The target is putative 4-hydroxy-4-methyl-2-oxoglutarate aldolase.

Target sequence: MALWNSDEELFRIARAELFTAVVGDVMDKLGLMHQFLPPQIKPLNPDMVVIGRAMPVLEADVFGERIEGSANSLMSKPFGLMFEALDDLKPNEVYVCTGASPKYALWGELMSTRAIKLGAAGAVLDGYSRDTRGILALGFPTFSWGTYAQDQGPRGKVVDYRVPLQIGEARIEPGDILFGDLDGVCVVPRHAEEEVFSRALEKARGEKLVKQAIENGMSTVEAFRQFGIM

Starting nanobody sequence: QVQLVESGGALVQPGGSLRLSCAASGRISDIYNMRWYRQAPGKEREWVAYIRASDGEILYEDSVKGRFTISRDDARNTVYLQMNSLKPEDTAVYYCAANLKVNGRWGPYWGQGTQVTVSS

Structure prediction before any mutation:
Amino acid sequence: MALWNSDEELFRIARAELFTAVVGDVMDKLGLMHQFLPPQIKPLNPDMVVIGRAMPVLEADVFGERIEGSANSLMSKPFGLMFEALDDLKPNEVYVCTGASPKYALWGELMSTRAIKLGAAGAVLDGYSRDTRGILALGFPTFSWGTYAQDQGPRGKVVDYRVPLQIGEARIEPGDILFGDLDGVCVVPRHAEEEVFSRALEKARGEKLVKQAIENGMSTVEAFRQFGIM
Amino acid sequence: QVQLVESGGALVQPGGSLRLSCAASGRISDIYNMRWYRQAPGKEREWVAYIRASDGEILYEDSVKGRFTISRDDARNTVYLQMNSLKPEDTAVYYCAANLKVNGRWGPYWGQGTQVTVSS
Repeated sequence: MALWNSDEELFRIARAELFTAVVGDVMDKLGLMHQFLPPQIKPLNPDMVVIGRAMPVLEADVFGERIEGSANSLMSKPFGLMFEALDDLKPNEVYVCTGASPKYALWGELMSTRAIKLGAAGAVLDGYSRDTRGILALGFPTFSWGTYAQDQGPRGKVVDYRVPLQIGEARIEPGDILFGDLDGVCVVPRHAEEEVFSRALEKARGEKLVKQAIENGMSTVEAFRQFGIM
Repeated sequence: QVQLVESGGALVQPGGSLRLSCAASGRISDIYNMRWYRQAPGKEREWVAYIRASDGEILYEDSVKGRFTISRDDARNTVYLQMNSLKPEDTAVYYCAANLKVNGRWGPYWGQGTQVTVSS
């Protein structure tokens, strides 16, 4: 791959030059038509950008911190596997969680503190987050439905992690790239990432040149003749 | 183009000291935090120290408390790691990271690393 030689290099380029809209347009042309998460998943701050490798986390509603006698021994464990999943984050990974009802927060400041220490790129929640001022002060990219203070402890448990998820129409496999900005979060499948990002870079660079020409006084007819009409 | 560049890595004897620096360069509109990590051969990258830009809050990994000191020069967008009482276990590539706002967009950035070797 001629345009980048590591995840860290790709992610720096993407933050500098790409937007979810241009990546999404490329994926549509490649037949990847179901790659955006539901539109209510938004950054806590309009300036937040997340890009990284998916670390998928599956949560379920469980109304009780410790439920004894269940066939699933996780039911007796507060938060289920949440601490294990959080502690397993690697550099440039994104904690992405689904499966919960809209009755509690999936993410908070303490989880953000640990994630930063592990070098994670951000969190993407199909649900609420809390401790908003603390998260913003940490500078940790966080995408959620918005804020809600109610704790997951008596209400939910992580039942598995590093497993495939379905969030809306989008499938997320462990290690897929999640890319999020103010316009939403999309999933770039691992098998397609080189082609998707290479084409997205070419498209974004071409659009920048056209914009600059128009800002300098070129008519739209002349701009598309020079840059986009052969 | 925004870059984090570490420097100061060297070969040093046990019990010795080193000062690492990490300069953030390019058009940066805001710095939210700066951090140090290290990666020993065959091991995963681990967090070492953190400093928050807004209020100067500092955190250390337990194994380095009392020996390492993180500090920041606001005027130069530079973070330092003063490493004292170095041990062979501190041998690693040391990486700088920061959460920055660049061209109106917030996200994490990483440096390329600097080698620290502690051996007799």

All structures and binding changes described here are computational predictions, not experimental observations.

Round 1 tried Y109E in the binder's CDR3, where the tyrosine lay against the target's Arg12 and Arg15. The replacement was predicted to diminish binding sharply, so the starting design remained the parent sequence. The variant could not be placed reliably on the target. Glutamate might seem a natural partner for arginines, but they probably favored a broad ring to lie against.

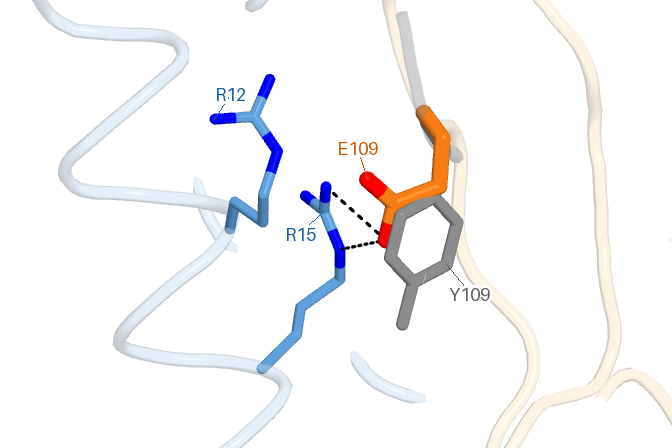
Y109E beside target Arg12 and Arg15, with the old side chain gray, the new one orange and target residues blue. Each close-up shows one of several predicted models, with close polar atoms joined by dashes; some don't hold up in repeat predictions, and the text doesn't count them.

Round 2 tested D30K in CDR1, at an aspartate that had no consistent contact with the target. It came out ahead in the prediction and was carried forward. Lys30 made no lasting contact either, although the binder's Tyr37 now touched the target's Lys117. The contacts did not clearly explain the gain.

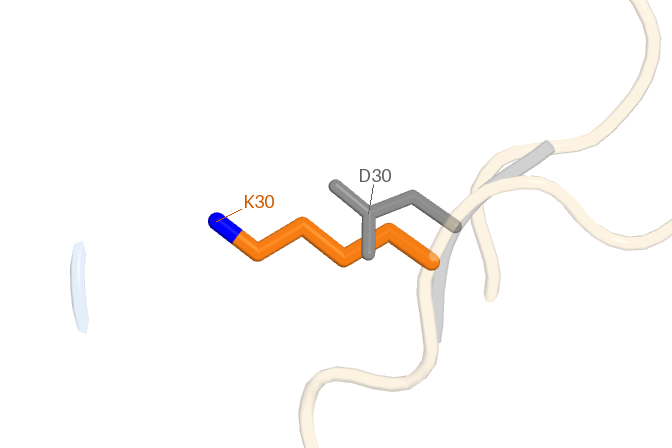
D30K, with no target residue near enough to draw.

In round 3, G107E replaced a CDR3 glycine that only grazed the target's Arg15, Val49 and Pro141. It scored far below the parent sequence and was dropped. No dependable bound arrangement emerged, possibly because the loop had little room for a side chain there.

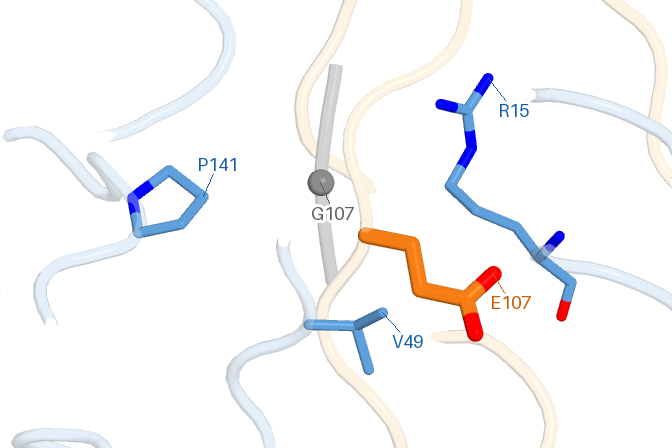
G107E near target Arg15, Val49 and Pro141.

Round 4 introduced R35E in CDR1. The arginine had rested on the target's Ile116 and hydrogen-bonded to its backbone. The variant came out far behind in the prediction and was set aside. Its placement was uncertain, but glutamate is shorter and cannot donate a hydrogen bond to a backbone carbonyl, which may have mattered.

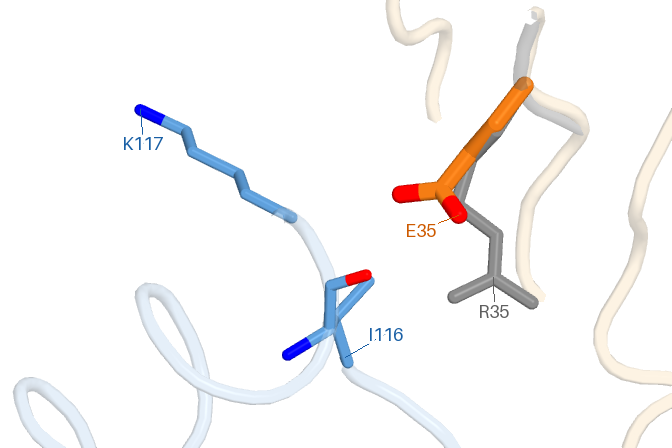
R35E overlaid on the parent's pose, with target Ile116 and Lys117.

Round 5 returned to the binder's Tyr109, now resting on the target's Arg15, with Y109R. This scored far below the parent sequence, and tyrosine stayed. The model found no convincing complex. Charge repulsion could have contributed, but since glutamate also fared badly, loss of the aromatic ring was the simpler explanation.

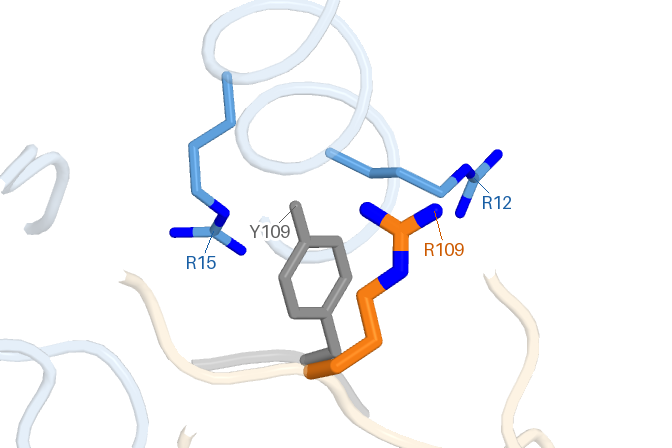
Y109R beside target Arg12 and Arg15.

Round 6 tried N99L in CDR3, where the asparagine hydrogen-bonded to the backbone of the target's Gly139. It was predicted to diminish binding greatly and was discarded. No reliable binding geometry was found. Leucine is similar in size but has no polar group, so the missing hydrogen bond was a likely cause.

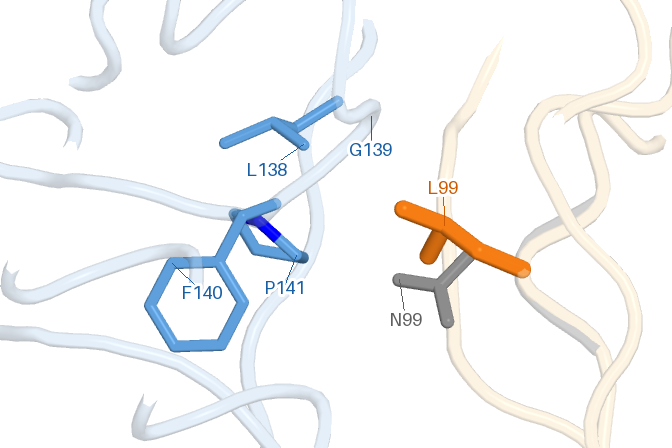
N99L overlaid on the parent's pose, with target Leu138, Gly139, Phe140 and Pro141.

Round 7 tested R105Y. This CDR3 arginine formed a salt bridge with the target's Asp181, hydrogen-bonded to the backbones of Arg15 and Leu18, and lay against Phe19 and Val49. The replacement fell far behind in the prediction and was not kept. It gave no trustworthy complex, presumably because tyrosine could supply neither arginine's charge nor its spread of hydrogen-bond donors.

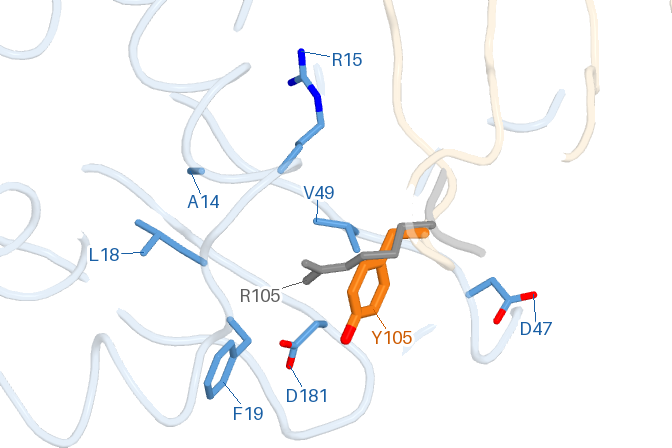
R105Y among target Arg15, Leu18, Phe19, Val49 and Asp181.

Round 8 combined Y50W+P108Y. In CDR2, Tyr50 touched the target's Ile116. In CDR3, Pro108 touched the target's Ala121 and made a hydrogen bond through its own backbone to the target's Arg15. The pair was predicted to boost binding, and both entered the parent sequence.

Trp50 reached the target's Thr113 and Leu138 as well as Ile116, while Tyr108 kept the backbone bond and spread over Gly119, Ala120 and Ala121. The binder's Asn99 and Trp106 gained contacts with the target's Gly139, whereas its Tyr37 and Leu59 lost theirs with Lys117. The larger rings probably covered more surface, though neither replacement could be credited alone.

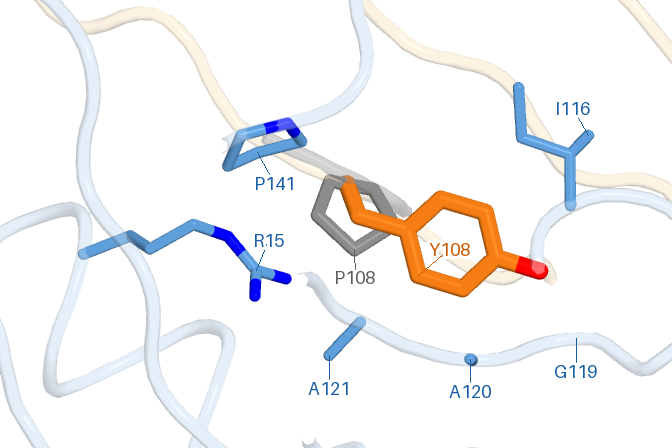
P108Y with target Arg15, Gly119, Ala120 and Ala121.

In round 9, Y32T replaced a CDR1 tyrosine that sat against the target's Gly139. It scored far below the parent sequence and was dropped. The binding mode was left unresolved. Glycine exposes backbone that a flat ring can cover, and threonine was probably too short to do the same.

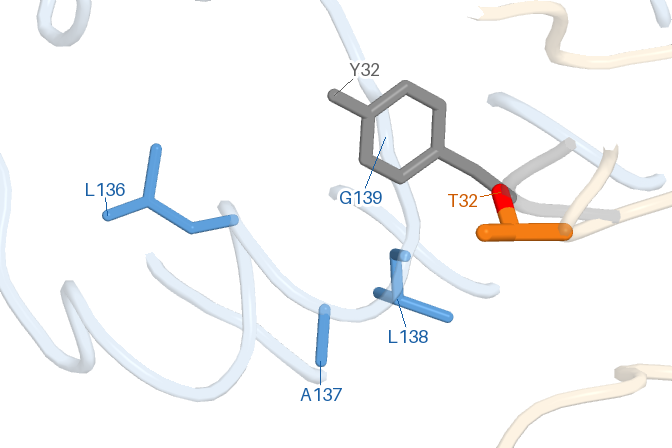
Y32T overlaid on the parent's pose, with target Leu136, Ala137, Leu138 and Gly139.

Round 10 tried W106I in CDR3. The tryptophan touched the target's Asn45, Asp47, Met48, Leu136 and Gly139, hydrogen-bonded to the Gly139 backbone, and paired backbone to backbone with Asp47 and Val49. The variant came out far ahead in the prediction and became the parent sequence.

Ile106 kept the backbone pairing and most of the packing, giving up Leu136 and the hydrogen bond to Gly139. Contacts alone therefore did not explain the gain. One possibility is that a compact, beta-branched residue suited the extended backbone needed for that pairing.

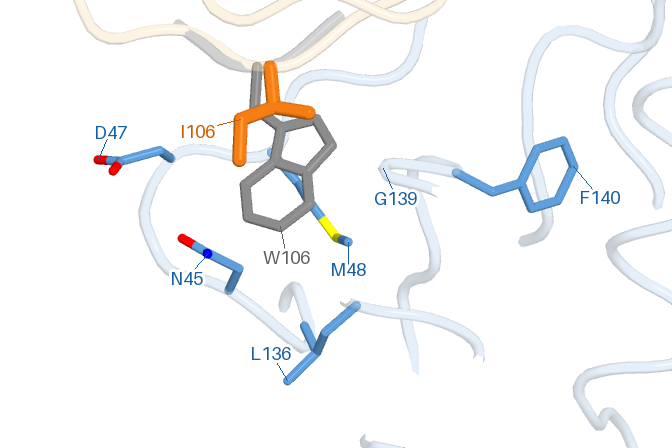
W106I among target Asn45, Asp47, Met48, Leu136 and Gly139.

Round 11 paired Y32L+G107D. The binder's Tyr32 now lay on the target's Leu138 and Gly139, and its Gly107 still brushed Arg15, Val49 and Pro141. Together the replacements were predicted to diminish binding strongly, and neither was retained.

Leu32 touched only Gly139, and the binder's Arg52 also lost Leu138. Asp107 pressed against Arg15 and Val49 and formed a salt bridge with Arg15. That bridge apparently could not offset losing the ring, the glycine or both.

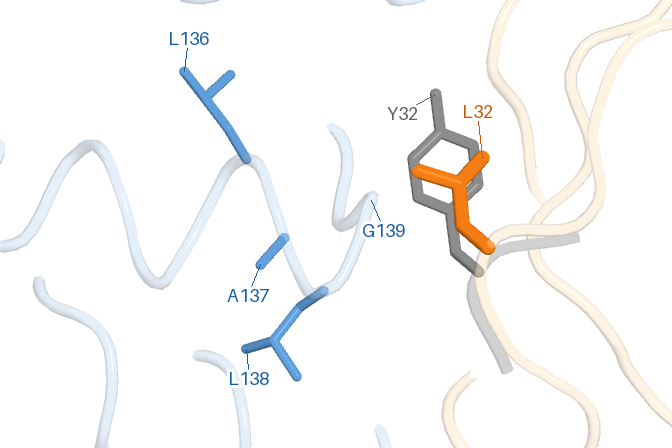
Y32L near target Leu136, Ala137, Leu138 and Gly139.

Round 12 tested R52W in CDR2, where the arginine leaned on the target's Leu138. It scored below the parent sequence, a milder setback than the earlier ones, and arginine stayed. Trp52 still touched Leu138, and the binder's Trp50 picked up the target's Lys117, so the contacts offered no clear reason for the decline.

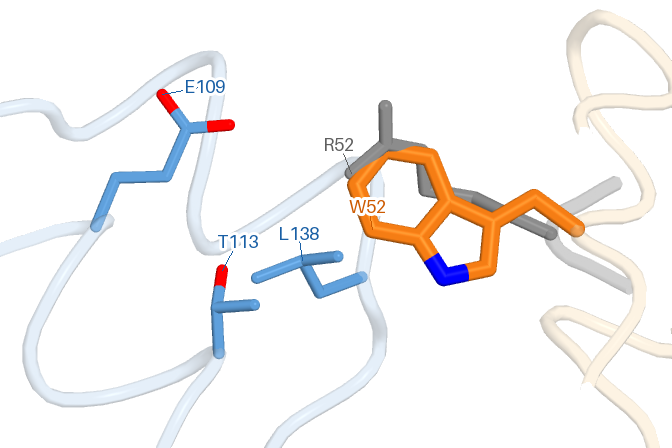
R52W beside target Glu109, Thr113 and Leu138.

Round 13 revisited the binder's Arg35, still against the target's Ile116, with R35Y. The variant came out far behind in the prediction and was discarded. Tyr35 kept the Ile116 contact, while the binder's Arg52 lost the target's Leu138. Taken with R35E, this suggested that arginine's positive charge or flexible reach mattered beyond simple packing.

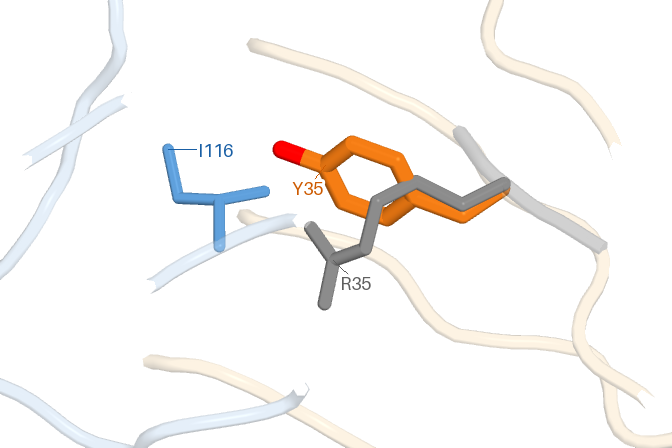
R35Y next to target Ile116.

In round 14, I106H replaced the isoleucine that touched the target's Asn45, Asp47, Met48 and Gly139 and paired with the Asp47 and Val49 backbones. It scored far below the parent sequence, which kept isoleucine. His106 preserved the pairing and hydrogen-bonded to the Gly139 backbone, but lost Asn45. Tryptophan had made that bond too and also trailed isoleucine, so aliphatic shape seemed to count for more.

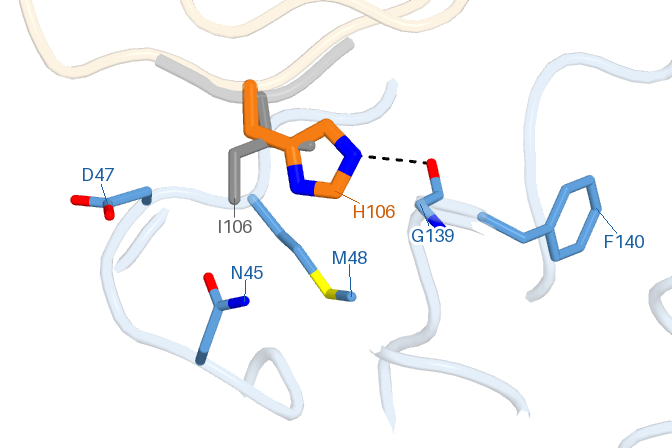
I106H among target Asn45, Asp47, Met48 and Gly139.

Round 15 tried G107K at the glycine that skimmed the target's Arg15, Val49 and Pro141. It was predicted to diminish binding severely and was dropped. Lys107 lay against Arg15 and Val49 and hydrogen-bonded to the Arg15 backbone. However, the binder's Arg105 lost its bond to the target's Leu18, and Tyr109 lost its contact with Arg15. A side chain here probably displaced the surrounding loop, although only charged ones were tried.

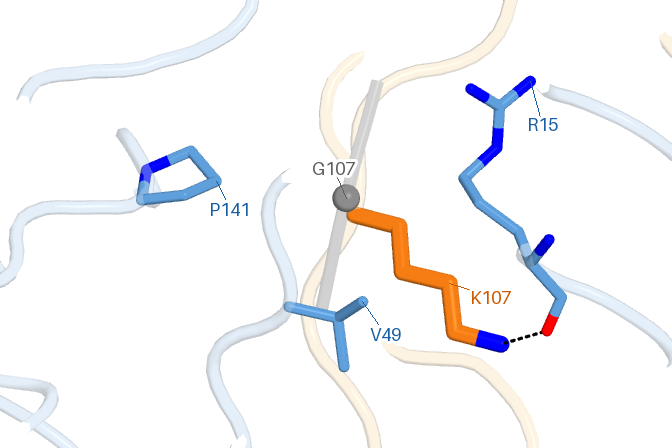
G107K near target Arg15, Val49 and Pro141.

The best design overall was the one from round 10, carrying D30K+Y50W+W106I+P108Y. It scored far above the starting design, and its interface was predicted with confidence.

Final sequence: QVQLVESGGALVQPGGSLRLSCAASGRISKIYNMRWYRQAPGKEREWVAWIRASDGEILYEDSVKGRFTISRDDARNTVYLQMNSLKPEDTAVYYCAANLKVNGRIGYYWGQGTQVTVSS

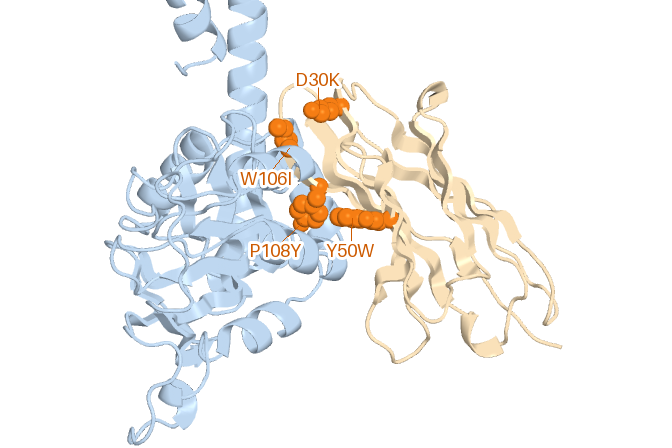
The final complex, with the target pale blue, the binder pale orange and the side chains that differ from the start as orange spheres.

For this target, the predictions favored a CDR3 that fitted closely against exposed backbone. That meant binder Asn99 bonding to the target's Gly139, Arg105 reaching Asp181 and the Arg15 and Leu18 backbones, and a compact aliphatic Ile106 pairing with Asp47 and Val49. They also favored glycine at binder position 107, tyrosine at 109 against the target's Arg15, tyrosine at 32 over Leu138 and Gly139, and arginine at 35 and, less strongly, 52.

The binder's Trp50 and Tyr108 were favored as a pair, and Lys30 for no evident structural reason. Untested salt bridges, from binder Glu44, Arg45 and Lys101 to target Lys90, Glu8 and Asp47 respectively, also featured in the modelled interface.

The predictions argued against charged residues at binder positions 107 and 109, a smaller side chain at 32, leucine at 99, and aromatic rings at 35, 52, 105 and 106. An added hydrogen bond or salt bridge was no guarantee of better predicted binding when existing contacts were lost along the way.